User: The target is a PTS EIIB type-2 domain-containing protein from Anaerostipes, possibly just one domain of it: MENKTILVLCGAGFATSTVGAKMCEDVCKELGIKGNVQKRPATQGKTAIKQLEPDAILLMAKITLDFGDIPVVNGIPLITGRGKDEVRKNLKEVLSK

The starting binder is this nanobody, numbered sequentially along its chain: QVQLVESGGGLVQAGGSLRLSCAVSGRTFSTLSMGWFRQAPGKEREFVAGIAYFGSATYVADSAKGRFTISRDNAKNSVYLQMDSLKPEDTALYYCAASASRTWSGPSRESYYDYWGQGTQVTVSS

Computed backbone of the complex, before any changes:
């Protein structure tokens, strides 16, 4: 059974983290993987990455960080309501090996 | 056809600075994640820095961390590498690279990139 840790980095709004986390959970279910979805404020991004060592990051905020080679998906389209399908597709890509 | 044209290379004294530019044409720049690689004589090409198409994700190689900064300007269809505190070991041919991938996944790998420039020479003298 493959386990994945997914870090959702969120702006000030609590609602945006919930939308992002739900999509991550839905994608994990679709792929048949165990997803450990963790939500953190974007201002804590560097610390959260060190503590969690995530397999993927969903960005729900406009910030700039050095993410190294860690897979990162742009989640802003979830907030604007345009490009929801693209975000789902990109999450599936990064989470399916 | 996508074209990447590097500029800004040259000869500089150790401790100096240079700013490399890469202008992109032939495809919508705002959809491309960009990277800089370098190759010194007799060595394999290595990753220097990268920036995602959405601008929020970057990666700077350990050898350049704290000295080099990558940035992008979508209005000018360009990516930049600001190189400060240059060392003789930074002497290399610097390549701009672009990826059409919609994810930021393994940007330090050459296989991540679909398009490559011809390079601009940076020479750092002691």
């Amino acid at each position: 059974m493959e386990n994945k840790t997914i870090l959702v980095l969120c702006g000030a709004g609590f609602a945006t983290s919930t939308v992002g986390a739900k999509m991550c959970e839905d994608v994990c279910k679709e792929l048949g993987i165990k997803g450990n979805v963790q939500k953190r404020p974007a201002t804590q991004g560097k610390t959260a990455i060190k503590q969690l060592e995530p397999d993927a990051i969903l960005l729900m905020a406009k910030i700039t960080l050095d993410f190294g080679d860690i897979p990162v998906v742009n989640g802003i389209p979830l907030i604007t309501g345009r490009g929801k399908d693209e975000v789902r597709k990109n999450l599936k890509e990064v989470l399916s090996k | 056809q996508v074209q990447l044209v590097e500029s800004g290379g040259g000869l500089v004294q150790a401790g100096g600075s240079l700013r490399l530019s890469c202008a992109v044409s032939g495809r919508t720049f705002s959809t491309l994640s960009m990277g800089w690689f370098r190759q010194a004589p007799g060595k394999e090409r290595e990753f220097v820095a990268g920036i995602a198409y959405f601008g929020s994700a970057t990666y700077v190689a350990d050898s350049a961390k704290g000295r080099f900064t990558i940035s992008r300007d979508n209005a000018k269809n360009s990516v930049y590498l600001q190189m400060d505190s240059l060392k003789p070991e930074d002497t290399a041919l610097y390549y701009c690279a672009a990826s059409a991938s919609r994810t930021w996944s393994g940007p330090s790998r050459e296989s991540y990139y679909d398009y490559w420039g011809q390079g601009t020479q940076v020479t750092v003298s002691s």

Where do they meet?

Advisor: The binder's CDR2 follows the target loop from I63 to D69. Its CDR3 reaches target D69, the strand at V72 and the helix carrying E86, N90 and V94. Every structure and binding outcome here is computed, and none is measured. Each step makes replacements in the parent sequence, meaning the best binder so far, and is compared with it.

User: What does F54L+T58V+T103S do?

Advisor: Computed binding goes down sharply. In the parent, F54 rests on target V72 and N74, T58 hydrogen-bonds to the backbone of target L65 and F67, and T103 touches the helix. The variant has no reliable placement, and the replacements cannot be judged separately.

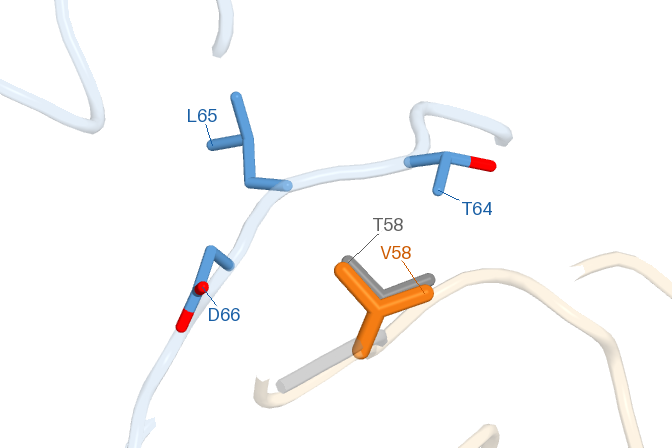
T58V near target T64, L65 and D66, with the old side chain gray, the new one orange and target residues blue. Only one of the repeated predictions is pictured each time, with dashes for its possible hydrogen bonds; only those that persist from model to model count as bonds in the text.

User: And Y59Q?

Advisor: It brings a large predicted loss. Tyrosine lies against target G68 and D69, while glutamine keeps G68 and hydrogen-bonds to D69. However, binder K65 loses its salt bridge to target D66, and binder W104 and G106 lose hydrogen bonds to the same loop. The ring may steady this whole region.

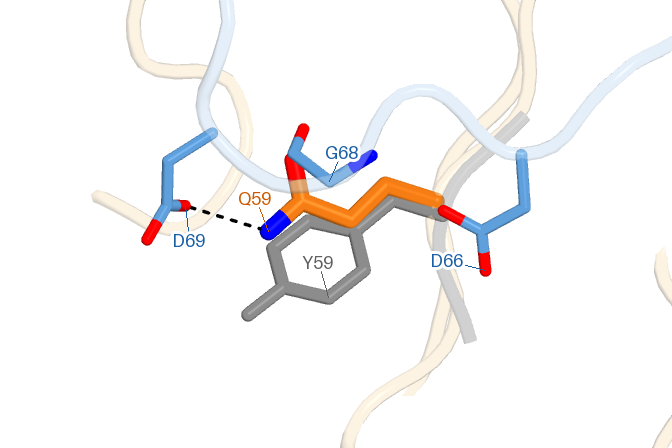
Y59Q beside target D66, G68 and D69.

User: What about R102S?

Advisor: The modelled interface deteriorates. Serine adds a hydrogen bond to target N90 but gives up arginine's salt bridge with target E86. CDR3 also loses contacts with target G68 and D69, suggesting that the charge pair helps position it.

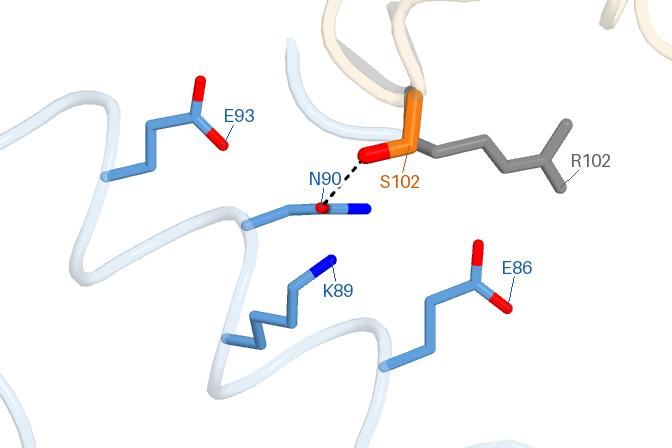
R102S with target E86, N90 and E93.

User: How does F54I+G55R+Y59E fare?

Advisor: It is predicted to be very damaging, with no dependable binding geometry. The rings that meet target V72 and D69 are both removed, and a long arginine replaces a glycine grazing target T64. Any of these could contribute.

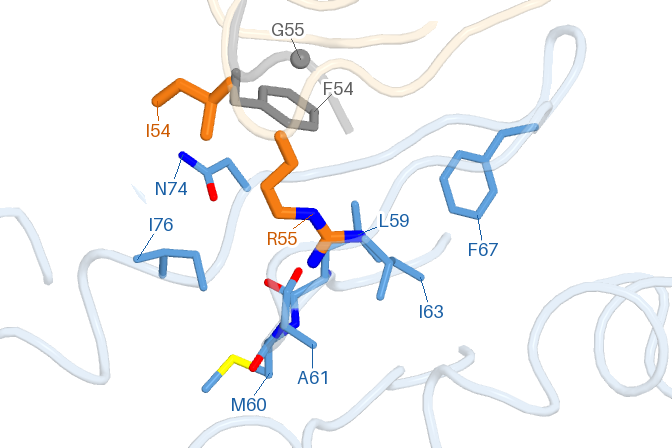
F54I+G55R, laid onto the parent's pose, near target L59, I63 and N74.

User: What happens with S56E+Y59W+S105N?

Advisor: Computed binding goes down. E56 lies against target L59 and K62 through T64 but lacks serine's hydrogen bond to the target I63 backbone. W59 keeps tyrosine's contacts, and N105 reaches target V94 as well as P71. Meanwhile, CDR3 loosens at target G68 and D69, which may outweigh the added packing.

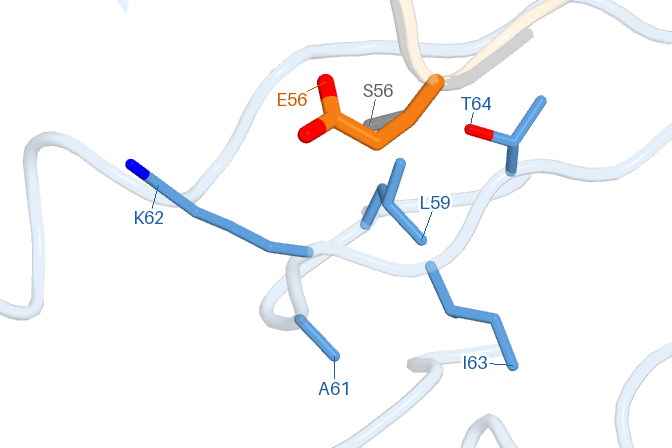
S56E among target L59, K62, I63 and T64.

User: And Y53R+R102L+S105N?

Advisor: This is a predicted loss. Y53 only brushes target N74, and arginine there finds no stable partner. N105 stays on target P71. L102 cannot form the salt bridge with target E86, a plausible cause given R102S, though not isolated here.

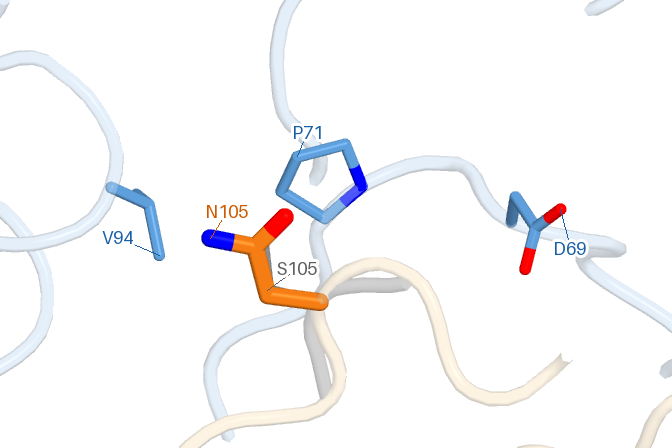
S105N near target D69, P71 and V94.

User: What does S56H do?

Advisor: The modelled interface deteriorates. Histidine keeps the backbone pairing with target L65 and leans on target L59, K62 and I63, but serine's hydrogen bond to I63 disappears. So do bonds from binder W104 and G106 to the target loop. A larger side chain may shift how the nanobody sits.

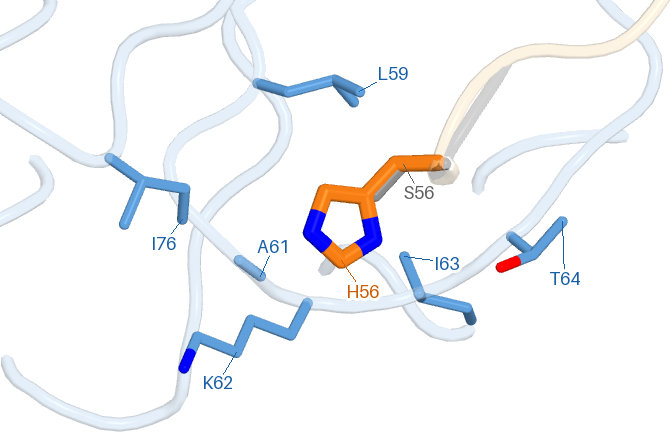
S56H beside target L59, K62 and I63.

User: How about T103I+S105R+G106A?

Advisor: Computed binding goes up, and this becomes the parent sequence. I103 keeps threonine's contacts with target N90 and V94 and adds E93. R105 stays on target P71 and forms a salt bridge with E93, despite the nearby positive charge of target K97. A106 retains the backbone bond to target D69 and now packs against it, while R102 loses its backbone bond to target N90. Fuller packing and charge pairing may both help, but the credit belongs to the set.

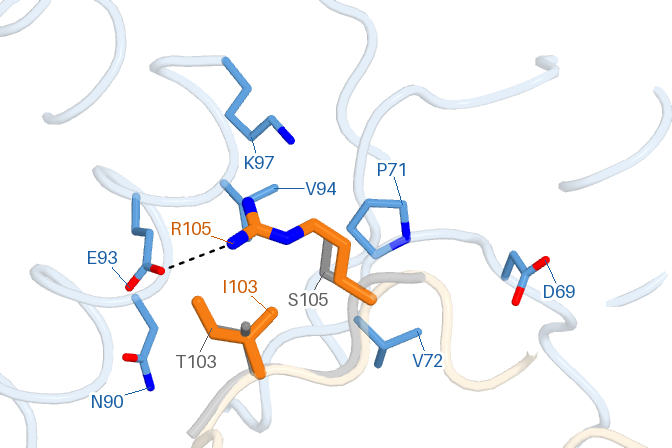
T103I+S105R with target P71, N90, E93 and V94.

User: What follows from T58M+I103K+P107R?

Advisor: A large predicted loss, and the complex can no longer be modelled with confidence. The replacements remove threonine's hydroxyl beside the target L65 backbone, put a charge where isoleucine meets target V94, and free the proline bend at target D69. Their separate costs are unknown.

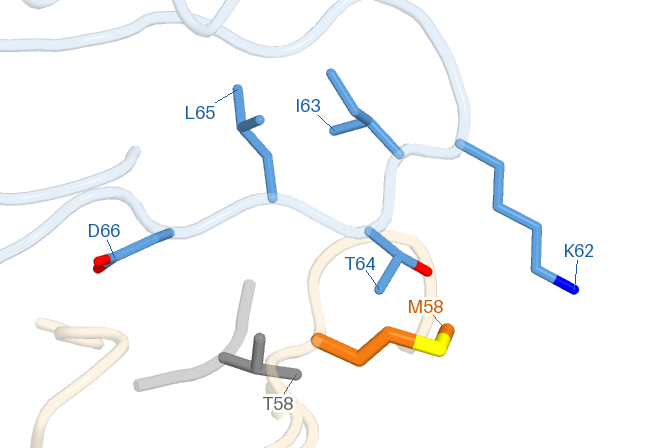
T58M near target T64, L65 and D66.

User: And F54L+G55S+S56Y?

Advisor: Computed binding falls steeply, leaving no trustworthy arrangement to inspect. The ring on target V72 and N74 is lost, and the small residues beside target I63 to L65 grow. Lost packing and crowding are both possible.

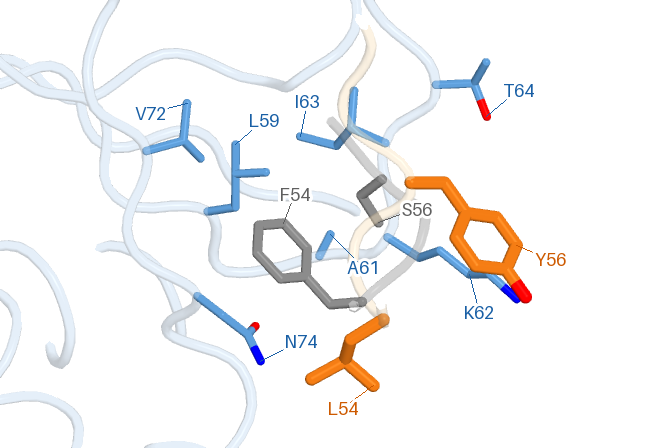
S56Y+F54L with target I63, T64, V72 and N74.

User: What does F54L do alone?

Advisor: It is predicted to be highly damaging. Leucine still touches target N74 but no longer V72, and a new backbone bond from binder G55 to target T64 does not compensate. Phenylalanine's broad ring seems necessary to cover this strand.

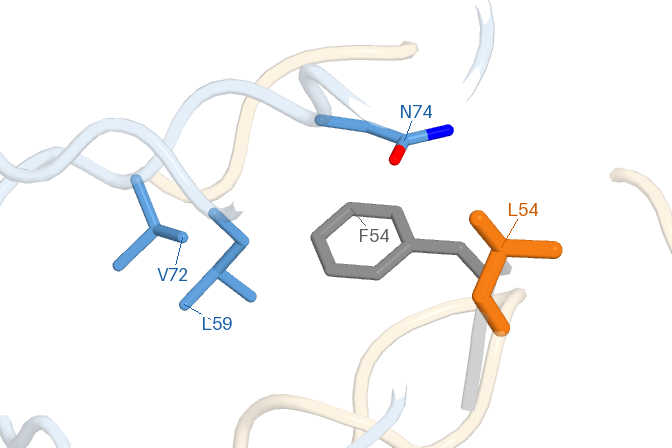
F54L beside target L59, V72 and N74.

User: What about I103Y?

Advisor: The modelled interface deteriorates greatly. Tyrosine touches the same target residues as isoleucine: N90, E93 and V94. Binder R102 regains its bond to N90, while R105 loses its salt bridge to E93. The ring may fit the helix poorly, but the contacts do not explain so large a drop.

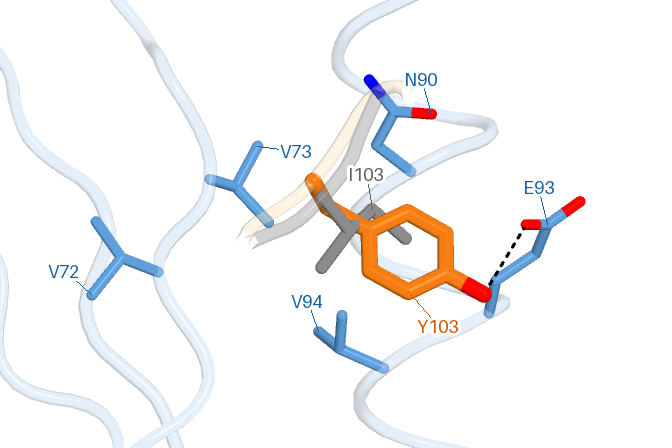
I103Y against target N90, E93 and V94.

User: And W104L?

Advisor: Computed binding goes down. Leucine preserves the packing and backbone pairing with target V72, but has no ring NH to bond to the target G68 backbone. Binder R109 gains a salt bridge with target D69, yet F54 leaves target V72 and CDR2 trades bonds to target L65 for ones to I63 and T64. Tryptophan probably helps keep both loops aligned.

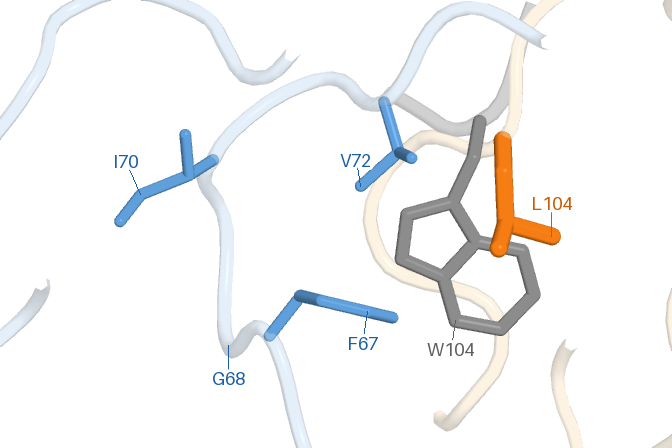
W104L with target F67, G68 and V72.

User: How does A57V fare?

Advisor: It gives a predicted loss. Valine keeps alanine's contact with target F67 and adds V72, while binder F54 gains target L59. The contacts offer no clear explanation, although a branched side chain may be a tight fit here.

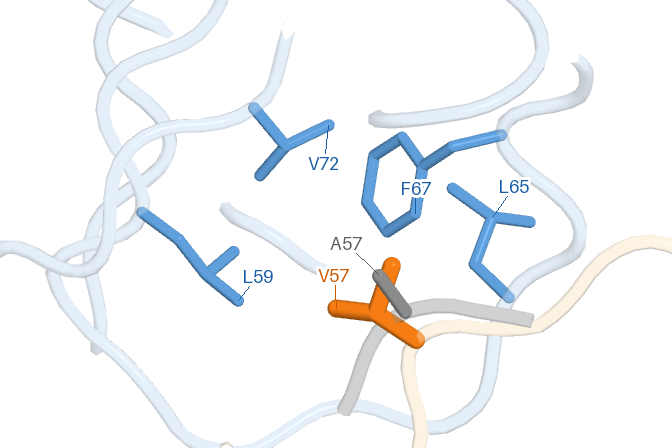
A57V near target L59, F67 and V72.

User: What about R105L+A106T+P107S?

Advisor: Computed binding drops heavily, and no convincing complex emerges. The arginine that pairs with target E93 goes, along with the alanine and proline resting on target D69. The CDR3 turn may change shape, but no single replacement can be blamed.

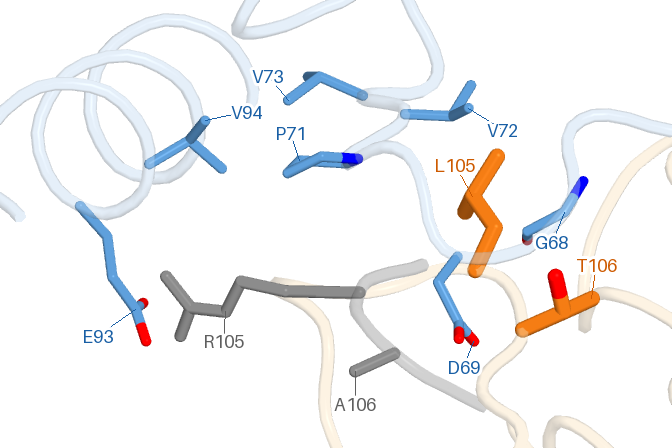
R105L+A106T, laid onto the parent's pose, near target D69, P71 and E93.

User: And F54L+A57D+R102Q?

Advisor: The predicted loss is large, and the binder's position becomes uncertain. F54L is already costly alone. In addition, D57 would put a charge beside the nonpolar target F67, and Q102 cannot form a salt bridge with target E86.

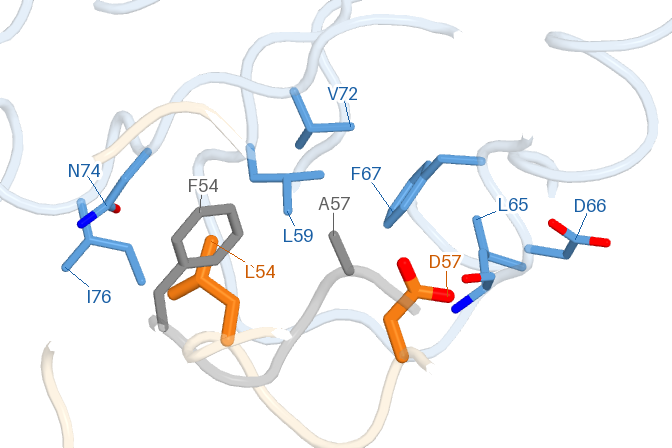
F54L+A57D with target F67, V72 and N74.

User: What does Y53T+S56M+S108Y do?

Advisor: The modelled interface deteriorates severely. T53 gives up tyrosine's faint contacts with target N74 and E86. M56 touches target K62 but loses serine's bonds to I63 and L65. Y108 still hydrogen-bonds to target D69, though no longer through its backbone. Binder T58 also loses bonds to target L65 and F67, so CDR2 appears to peel away.

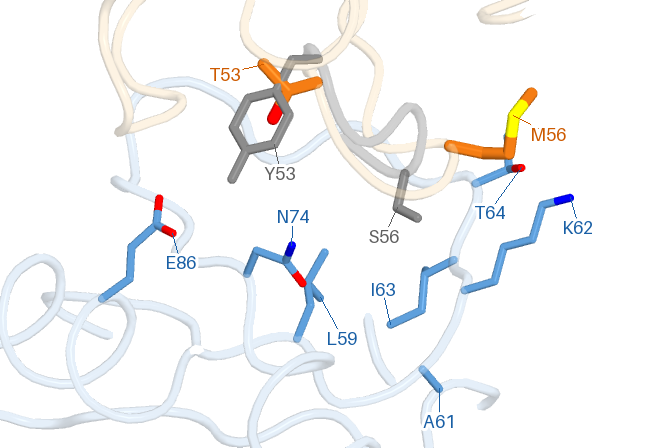
S56M+Y53T with target K62, I63, N74 and E86.

User: How about S56P?

Advisor: It is predicted to be advantageous and becomes the parent sequence. Proline gives up serine's bond to target I63, but keeps the backbone pairing with L65 and packs on T64. Binder G55 now bonds to target I63, T58 adds a bond to the target D66 backbone, and F54 reaches target V73. Unlike the larger residues tried here, proline may hold the turn in a suitable shape. The gain comes despite binder R105 losing its salt bridge to target E93.

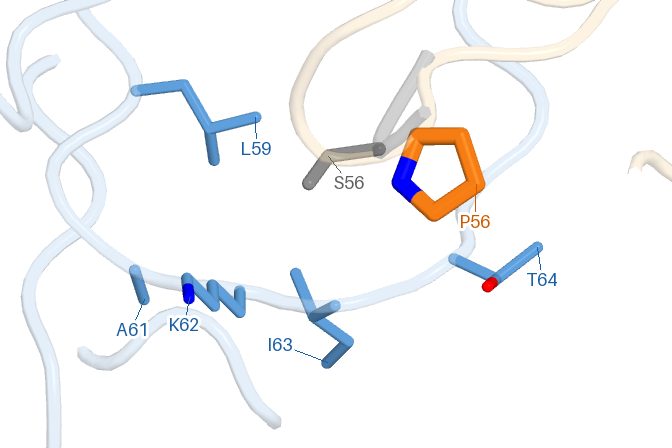
S56P beside target K62, I63 and T64.

User: Which design is best overall?

Advisor: The one carrying S56P+T103I+S105R+G106A, which has a confidently modelled interface and far better computed binding than the start: QVQLVESGGGLVQAGGSLRLSCAVSGRTFSTLSMGWFRQAPGKEREFVAGIAYFGPATYVADSAKGRFTISRDNAKNSVYLQMDSLKPEDTALYYCAASASRIWRAPSRESYYDYWGQGTQVTVSS

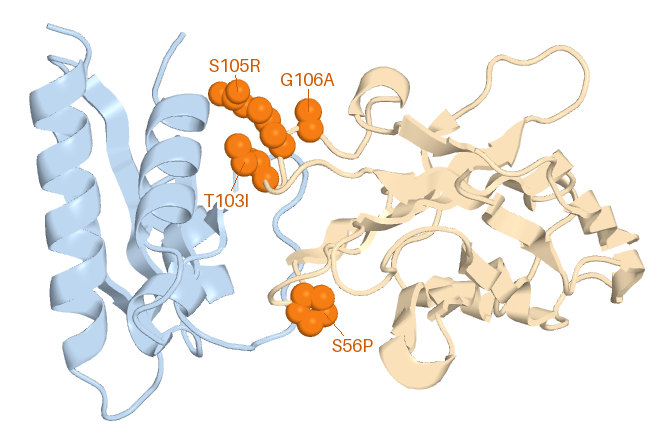
The whole final complex, with the target pale blue, the binder pale orange and side chains that differ from the start as orange spheres.

User: What does this target want from a binder?

Advisor: The predictions favor a compact CDR2 that pairs with the backbone of the target loop from I63 to F67. Proline suits binder position 56 and alanine suits 57, with G55 and T58 supplying hydrogen bonds. Aromatic residues carry much of the rest: binder F54 on the target strand from V72 to N74, Y59 on target G68 and D69, and W104 linking target G68 and V72.

At the helix, they favor arginine at binder 102 for target E86 and isoleucine at 103 against target N90, E93 and V94. Binder R105 rests on target P71, while A106, P107 and S108 hold target D69. The replacements at 103, 105 and 106 are supported as a group, and the salt bridge from 105 appears dispensable.

The predictions argue against swapping out the rings at binder 54, 59 or 104 for non-aromatic side chains, removing the charge at 102, or adding bulk at 56, 57 or 103. Extra contacts alone do not ensure a predicted gain, particularly when the hydrogen bonds along the target loop are disturbed.